Designing a minibinder against a molluscan reverse transcriptase RNase H-like domain-containing protein

The target was a reverse transcriptase RNase H-like domain-containing protein from Mollusca, possibly a single domain of it.

Target sequence: MTKKGKPNRLEWSESAEHAFQSLKQALVKFPILKLPDIGQMFILQTDASNRGIGAVLLQHSGNEKLPVAYAGRKLKESEQNYATIEKECLAIIWAVSKFQRYLYGAEFLLETDHKPLIYLHQAKVNNARLMRWALSLQPYRFRLMSIKGKENVGADSLSRI

Starting binder sequence: DNINPAPMNEREAVSVLARALDRFERFKRLRRAGAPSSEIARALMQSVFYFMIVEEWLERRAQ

Predicted structure:
């Protein structure tokens, strides 16, 4: 295979299955993903695009932030119609729920743009959906670390589906 | 949450797998070269994104 190993045959071959299983095992190996340490602070990065939302859960290992887990999904048609700031709010509340087993019960760092949470807090008084989102965050304790897209590369990549 | 997407066919699934593999190879090259951690993480997350799409397709197909 001189390129990406993709045949022109339009079928899921034994070679494709083997490549998939090999990639699956490689993605869960310790040197690629850090094993979660429940005793250390988690860092949650989120981002949104017009078509998707993404999140990366990280922890420090020495001087580096290493991914522990990741998640992403496509937006529903109704969600694609949300304002940009609402999509960013959705990414946060979805991600927190997705990683609940790591984030509930201890303080974590939320690394995202400051504006979505400010908007959520202000707009919830006039919007039942935003109120429900704000309430879903209430059980969690976190510190907000505002970052720009450059530093949010992992979550930004997952949101660009 | 995207409850009724148009399903991928086999050709599309193989194409997405190829993207997942390409991004994974890029991740390995960047890590070996000592590239900035943000670039390494980006390549890994792109690989994971494409991998998850294929995994979902396989799960639906296996039911």
């Amino acid at each position: 295979m001189t390129k990406k190993g993709k045949p022109n045959r339009l079928e899921w071959s034994e070679s494709a299955e083997h490549a998939f299983q090999s990639l699956k095992q490689a993605l869960v190996k310790f040197p690629i993903l850090k094993l979660p340490d429940i005793g250390q602070m988690f860092i949650l990065q989120t981002d949104a695009s017009n078509r998707g939302i993404g999140a990366v859960l990280l922890q420090h290992s020495g001087n580096e932030k290493l991914p522990v887990a990741y998640a992403g999904r496509k937006l529903k048609e109704s969600e694609q119609n949300y304002a940009t700031i609402e999509k960013e709010c959705l990414a946060i509340i979805w991600a927190v729920s997705k990683f609940q087993r790591y984030l509930y019960g201890a303080e974590f760092l939320l690394e995202t743009d400051h504006k979505p949470l400010i908007y959520l807090h202000q707009a919830k008084v006039n919007n039942a959906r935003l109120m429900r989102w704000a309430l879903s965050l209430q059980p969690y304790r976190f510190r907000l670390m505002s970052i720009k897209g450059k530093e949010n590369v992992g979550a930004d990549s997952l949101s660009r589906i | 949450d995207n409850i009724n997407p148009a399903p991928m066919n086999e050709r599309e699934a193989v194409s997405v797998l190829a993207r997942a593999l390409d991004r994974f190879e890029r991740f390995k090259r960047l890590r070996r070269a000592g590239a900035p951690s943000s670039e390494i993480a980006r390549a890994l997350m792109q690989s994971v994104f494409y991998f998850m799409i294929v995994e979902e397709w396989l799960e639906r197909r296996a039911q």

All structures and binding outcomes described here came from computational prediction, and none was measured in an experiment.

1. Leu21Ala was predicted to leave binding essentially unchanged. Leu21, in the binder's first helix, had packed against the target's Leu23, which the alanine only grazed. Elsewhere, the binder's Arg11 gained a main-chain hydrogen bond to target Leu10. Since most of the side chain could go at no evident cost, its contact was probably peripheral. The starting design remained the parent.

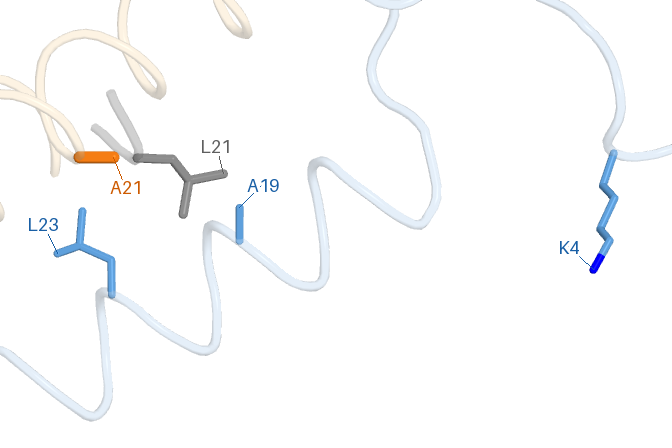
Leu21Ala beside target Lys4, Ala19 and Leu23, with the old side chain in gray, the new one in orange and the target's residues in blue. Throughout, dashed lines are the polar contacts of just the one model drawn; the discussion ignores those that don't recur across predictions.

2. With Leu21Met, predicted affinity again stayed about level. The pose shifted, and the flexible methionine lay against target Ala19, where the leucine had rested on Leu23. One hydrophobic contact had been traded for another, which suggested a tolerant position. The substitution was not kept.

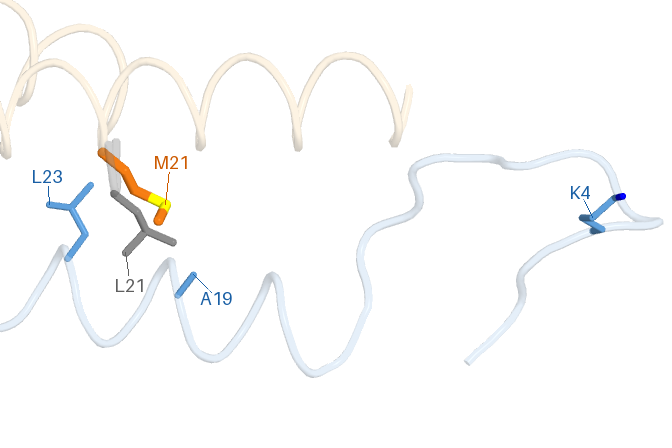
Leu21Met with target Lys4, Ala19 and Leu23.

3. Asp1Glu made no appreciable difference to predicted binding. Neither acid, in the loop at the binder's N-terminus, held a steady contact with the target. The pose moved, although nothing in this residue's contacts explained why, and the parent stayed as it was.

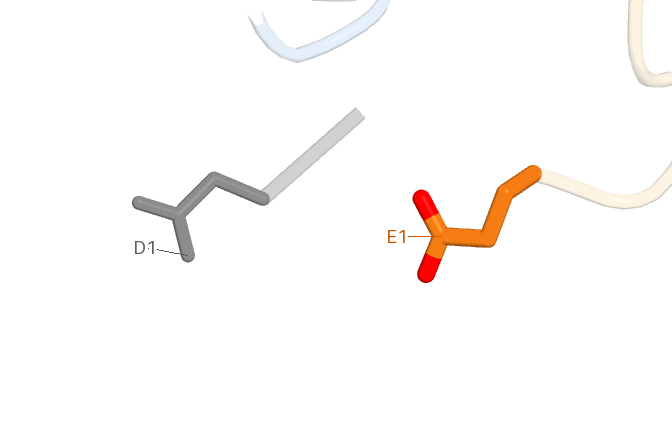
Asp1Glu, with the old binder laid onto the new pose and no target residue near enough to draw.

4. Met45Gln was predicted to weaken binding. Met45, in the binder's second helix, had packed against target Val56, whereas the variant could not be placed on the target with confidence. Glutamine is about as long as methionine but ends in a polar amide, so it may have given up a nonpolar contact that this particular pose relied on, with nothing in exchange. Met45 stayed.

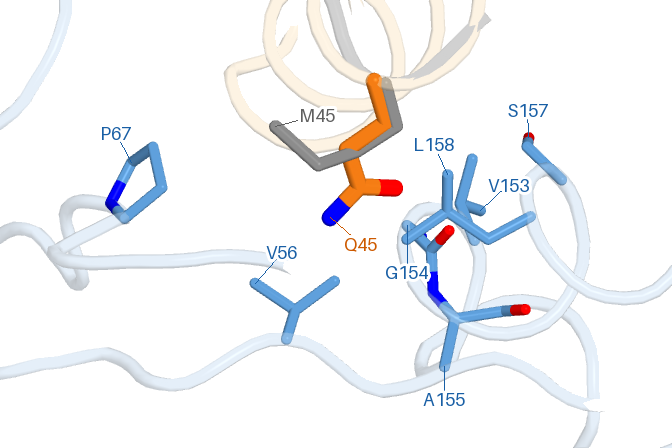
Met45Gln laid onto the parent's pose, among target residues including Val56, Pro67 and Leu158.

5. Phe49Tyr had little effect on predicted affinity. The phenylalanine, in the second helix, had no stable partner, while the tyrosine reached the target's Ile161. The added hydroxyl and the new contact apparently counted for little, and the parent was retained.

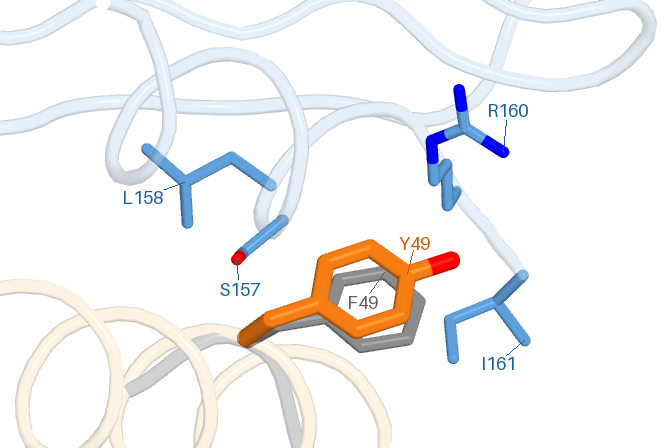
Phe49Tyr near target Ser157, Leu158, Arg160 and Ile161.

6. Arg11Leu/Phe51Val/Val54Thr/Leu58Ala was predicted to impair binding. In the parent, Arg11 of the first helix lay against target Leu10. On the second helix, Phe51 covered the target's Phe20, Leu23, Lys24 and Leu27, while Val54 and Leu58 both packed on its Trp12 and Phe20. The variant had no reliable pose. Shrinking two side chains and making a third polar plausibly stripped too much from this hydrophobic patch at once, but no single substitution could be blamed. All four were dropped.

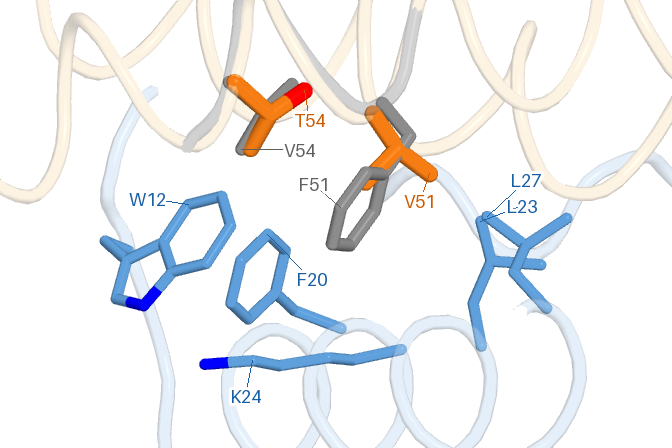
Phe51Val and Val54Thr laid onto the parent's pose, facing target Trp12, Phe20, Leu23, Lys24 and Leu27.

7. Arg31Val was predicted to strengthen binding. Arg31, in the first helix, had only brushed target Ile32, and in a shifted pose the valine made similarly faint contact with target Glu64 and Leu66. The new interactions lay elsewhere: the binder's Phe27 packed on target Pro67, its Leu44 packed on target Val56, and its Ser37 formed a hydrogen bond with target Glu111. Removing a long, charged side chain may have let the helices settle differently. This variant became the parent.

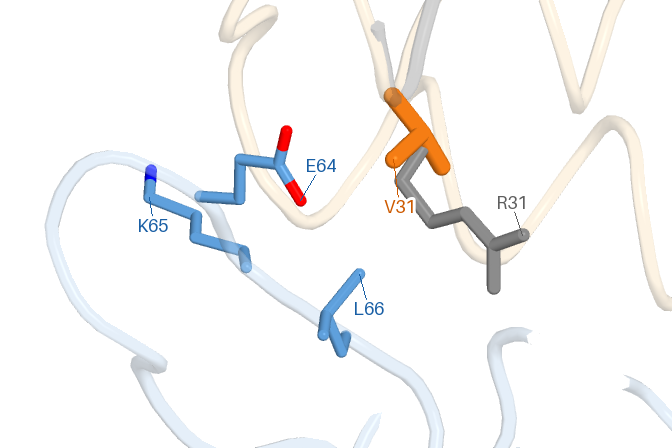
Arg31Val, with the old binder laid onto the new pose, beside target Glu64, Lys65 and Leu66.

8. Predicted affinity fell sharply with Leu17Ile/Ser38Asn/Arg60Tyr/Arg61Ile. Leu17, in the first helix, had packed against target Trp12, Ala16 and Phe20. On the second helix, Ser38 had skimmed target Gln45 and Glu111, Arg60 had sat near the like-charged target Lys74, and Arg61 had leaned on target Trp12. No convincing pose emerged for the variant. Beta-branched isoleucines may have fitted poorly around the tryptophan, outweighing any relief of charge repulsion, though the effects could not be separated. The parent was unchanged.

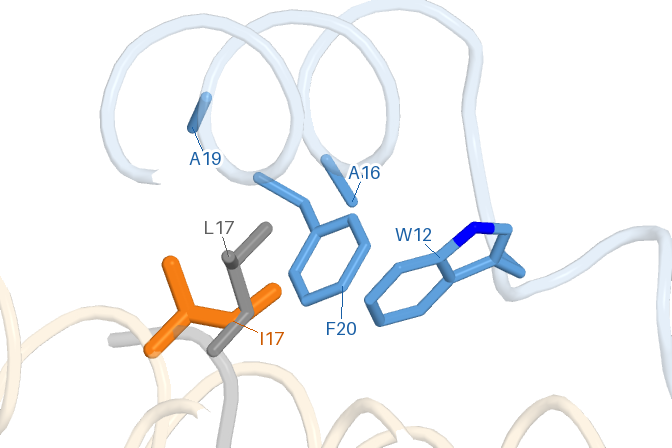
Leu17Ile with target Trp12, Ala16, Ala19 and Phe20.

9. Phe49Tyr, now made in the Val31 parent, was predicted to bind about as well as that parent. Here the phenylalanine packed on target Arg51 and Gly52, and the tyrosine kept only Arg51. The binder's Met45 lost its contact with target Thr46, while an unfavorable approach between binder Glu10 and target Glu11 disappeared. These small changes may have offset one another, and the substitution was not adopted.

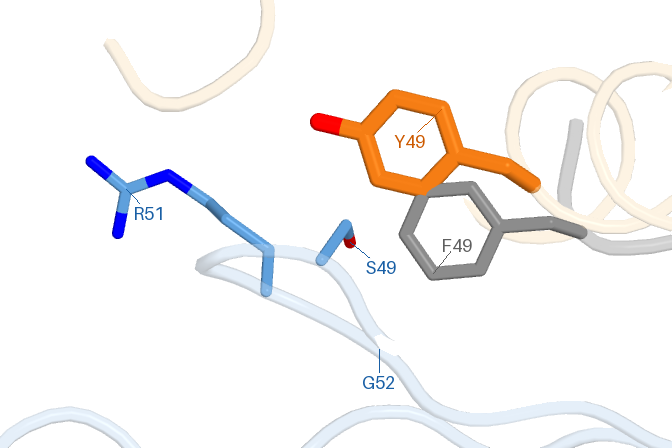
Phe49Tyr beside target Ser49, Arg51 and Gly52.

10. Phe51Leu was predicted to boost binding greatly. The leucine kept the phenylalanine's contacts with target Phe20, Leu23 and Lys24 but no longer reached Leu27. One helical turn away, the binder's Glu55 gained a salt bridge to target Lys24, while its Met45 lost contact with target Thr46, Asp47 and Ala55. Predicted binding thus improved despite several lost contacts. Leucine probably fitted against the target helix better than the rigid ring, remaining hydrophobic while leaving room for the charge pair. It was carried forward.

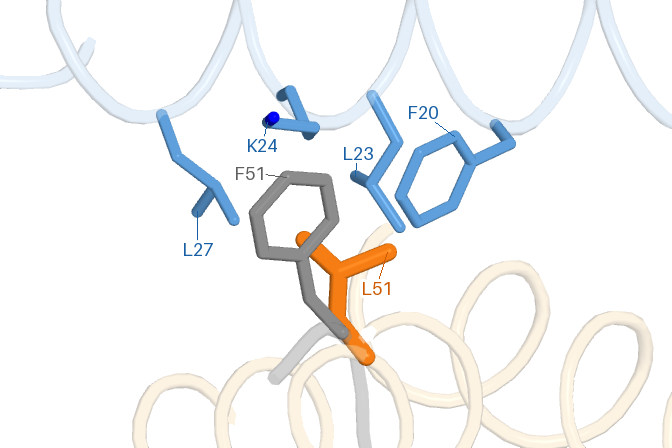
Phe51Leu against target Phe20, Leu23, Lys24 and Leu27.

11. Leu21Ala/Met45Arg/Val48Arg/Phe49Tyr produced a large rise in predicted affinity. The pose shifted, and the second helix gave up a set of contacts with the target's strands and the residues beside them. Met45 had packed on target Gly54, Val56 and Tyr70, but Arg45 only grazed target Ile32. Phe49 had lain on target Gly52, Ile53 and Gly54, but Tyr49 had no steady partner. The binder's Ala41 and Leu44 also left target Val56 and Tyr70, respectively, and Ala21 again only brushed target Leu23. Val48 had packed on target Leu27 and Tyr70, whereas Arg48 kept the Leu27 contact and formed hydrogen bonds to the backbone of target Leu27 and Phe30. On the binder's first helix, Phe27 gained target Phe30 and Tyr70, and Lys28 gained target Ile161. Arginine is well suited to the exposed carbonyls where a helix ends, so Arg48 may have anchored the new pose, in which position 45 no longer needed to be nonpolar. It was never tested alone, however, and all four substitutions passed into the new parent together.

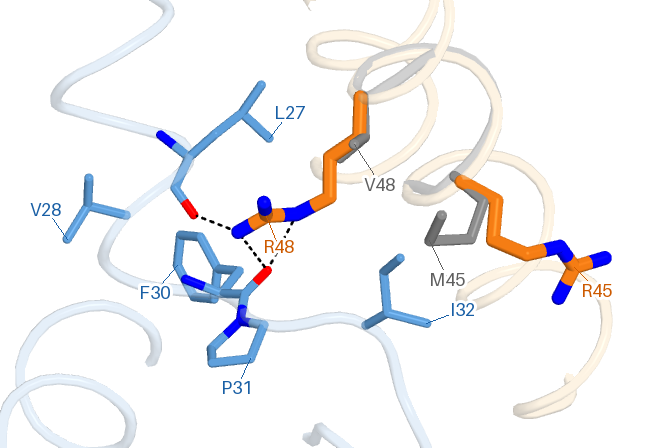
Val48Arg and Met45Arg, with the old binder laid onto the new pose, near target Leu27, Val28, Phe30, Pro31 and Ile32.

12. Lys28Glu was predicted to diminish binding. Both side chains packed from the first helix against target Ile161, so the contacts did not account for the loss. The charge reversal may have mattered, perhaps because Ile161 ends the modelled chain and would carry a carboxylate there. Lys28 was retained.

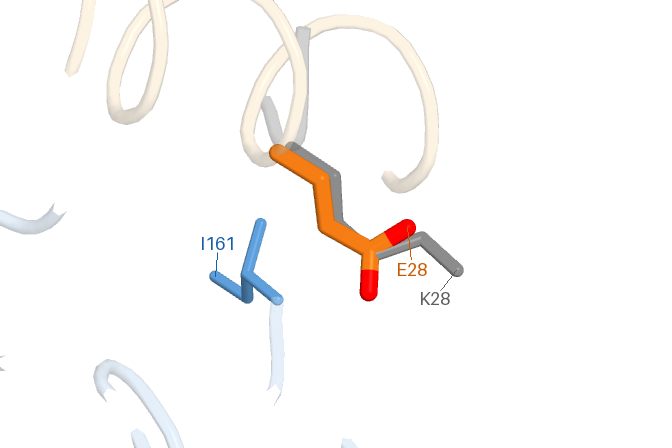
Lys28Glu next to target Ile161.

13. Predicted binding held roughly steady with Leu58Val. Like leucine, the valine packed on target Trp12 and Phe20, so a somewhat smaller hydrophobic residue seemed adequate. The binder's Glu10 lost its packing against target Glu11, and its Glu55 lost the salt bridge to target Lys24. That suggested the bridge was dispensable here, and perhaps not the main source of the gain in step 10. The parent kept Leu58.

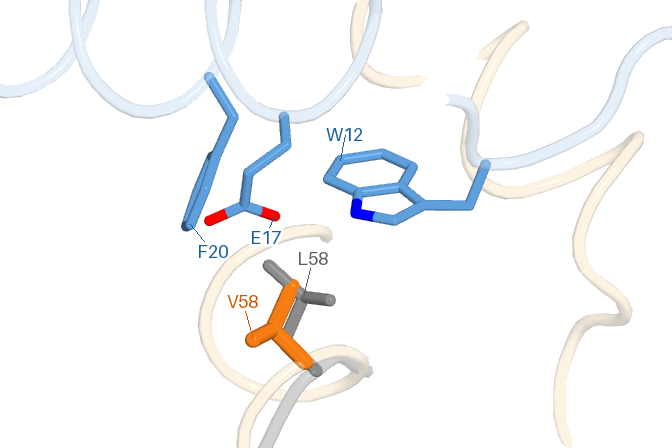
Leu58Val with target Trp12, Glu17 and Phe20.

14. Arg11Trp/Ala13Phe/Leu44Val/Arg48Tyr was predicted to weaken binding severely. In the parent, Arg11 packed on target Leu10 and shared a main-chain hydrogen bond with it, Ala13 sat against target Trp12, Leu44 packed on target Phe30, and Arg48 bonded to the backbone of target Leu27 and Phe30. The variant's placement was too uncertain to show what survived. Tyrosine cannot reproduce arginine's array of hydrogen-bond donors, valine has less reach than leucine, and two new rings may have crowded the region around target Trp12. Any of these could have contributed, and the set was discarded.

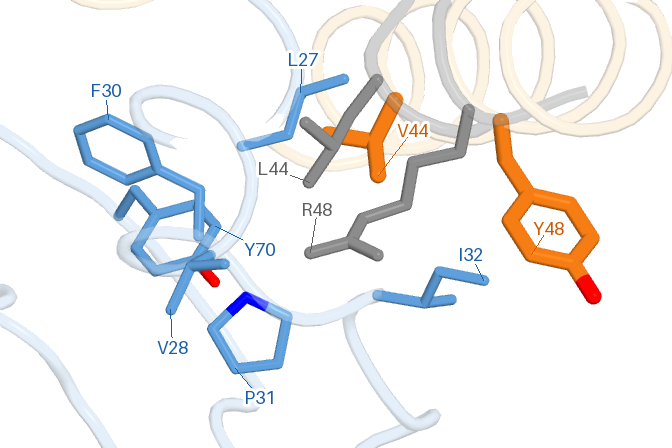
Arg48Tyr and Leu44Val laid onto the parent's pose, near target residues including Leu27, Phe30 and Tyr70.

15. Val31Trp sent predicted affinity steeply down. In this parent the valine packed against target Ala71 and Ile161, while the tryptophan spread across target Gly72, Arg73, Lys74, Leu158, Ser159 and Ile161. The binder's Arg32 and Leu44 picked up target Lys74 and Tyr70, respectively, and its Ser37 formed a hydrogen bond to the Tyr70 backbone, but its Phe27 lost its packing on that tyrosine. The broader contact alone did not explain the fall. The indole may have wedged the binder out of a better fit, consistent with valine's earlier advantage over the larger arginine. Val31 stayed.

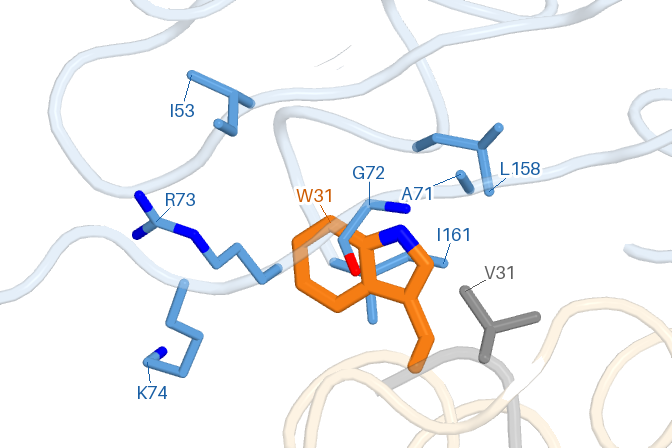
Val31Trp among target residues including Ala71, Gly72, Arg73, Lys74, Leu158 and Ile161.

16. Ala20Leu/Phe24Tyr/Lys28Tyr/Ser47Thr was predicted to impair binding markedly. On the first helix, Ala20 had lightly touched target Leu23, Phe24 had nestled among target Leu23, Ala26, Leu27 and Phe30, and Lys28 had rested on target Ile161. Ser47, on the second helix, had lain against target Leu27. The variant found no well-defined pose. Every replacement added bulk, and Tyr24 may have pushed a hydroxyl into a nonpolar site, but the individual costs remained unknown. None was kept.

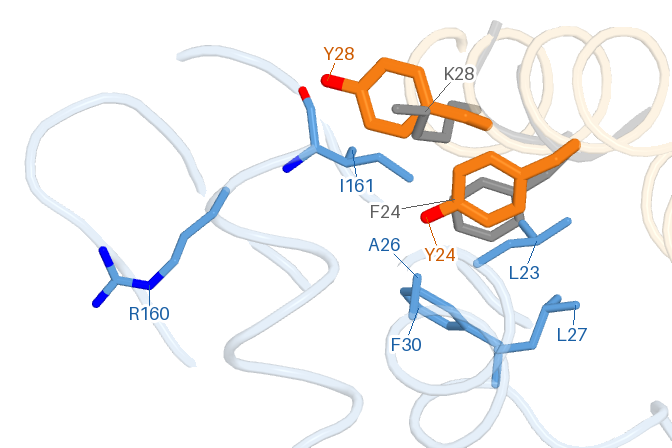
Phe24Tyr and Lys28Tyr laid onto the parent's pose, with target Leu23, Ala26, Leu27, Phe30, Arg160 and Ile161.

The best design overall came from step 11 and differed from the start by Leu21Ala/Arg31Val/Met45Arg/Val48Arg/Phe49Tyr/Phe51Leu. It was predicted to bind far more strongly than the starting design, with a confidently modelled interface.

Final binder sequence: DNINPAPMNEREAVSVLARAADRFERFKRLVRAGAPSSEIARALRQSRYYLMIVEEWLERRAQ

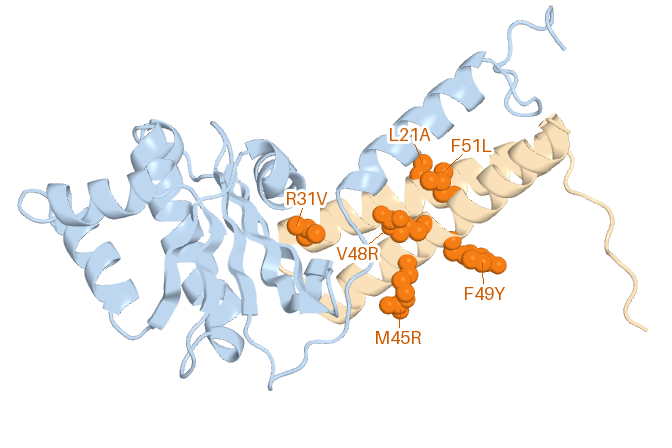
The final complex, with the target in pale blue, the binder in pale orange and the side chains that differ from the start as orange spheres.

Taken together, the predictions favored a binder that covered the target's hydrophobic surface from Trp12 through Phe20, Leu23 and Leu27 to Phe30. The binder's Ala13, Val14, Leu17, Val54, Trp57 and Leu58 surrounded target Trp12, and its Phe24, Phe27 and Leu44 gathered around target Phe30. Nonpolar side chains appeared to suit these positions, although most were never varied alone. The clearest preferences were on the binder's second helix at 51, for leucine over phenylalanine, and on its first helix at 31, for a compact valine, and at 28, for lysine over glutamate. Arginine at binder position 48, bonding to the target backbone, belonged to the best combination, and Glu55 supplied an apparently optional salt bridge to target Lys24. Binder positions 1, 21 and 49 tolerated the changes tried, 58 accepted valine, and the needs of 45 seemed to depend on the pose. The predictions argued against a bulky side chain at 31, an acid at 28, and sets of substitutions that thinned or crowded the hydrophobic interface, and they rewarded a close fit more than a wider spread of contacts.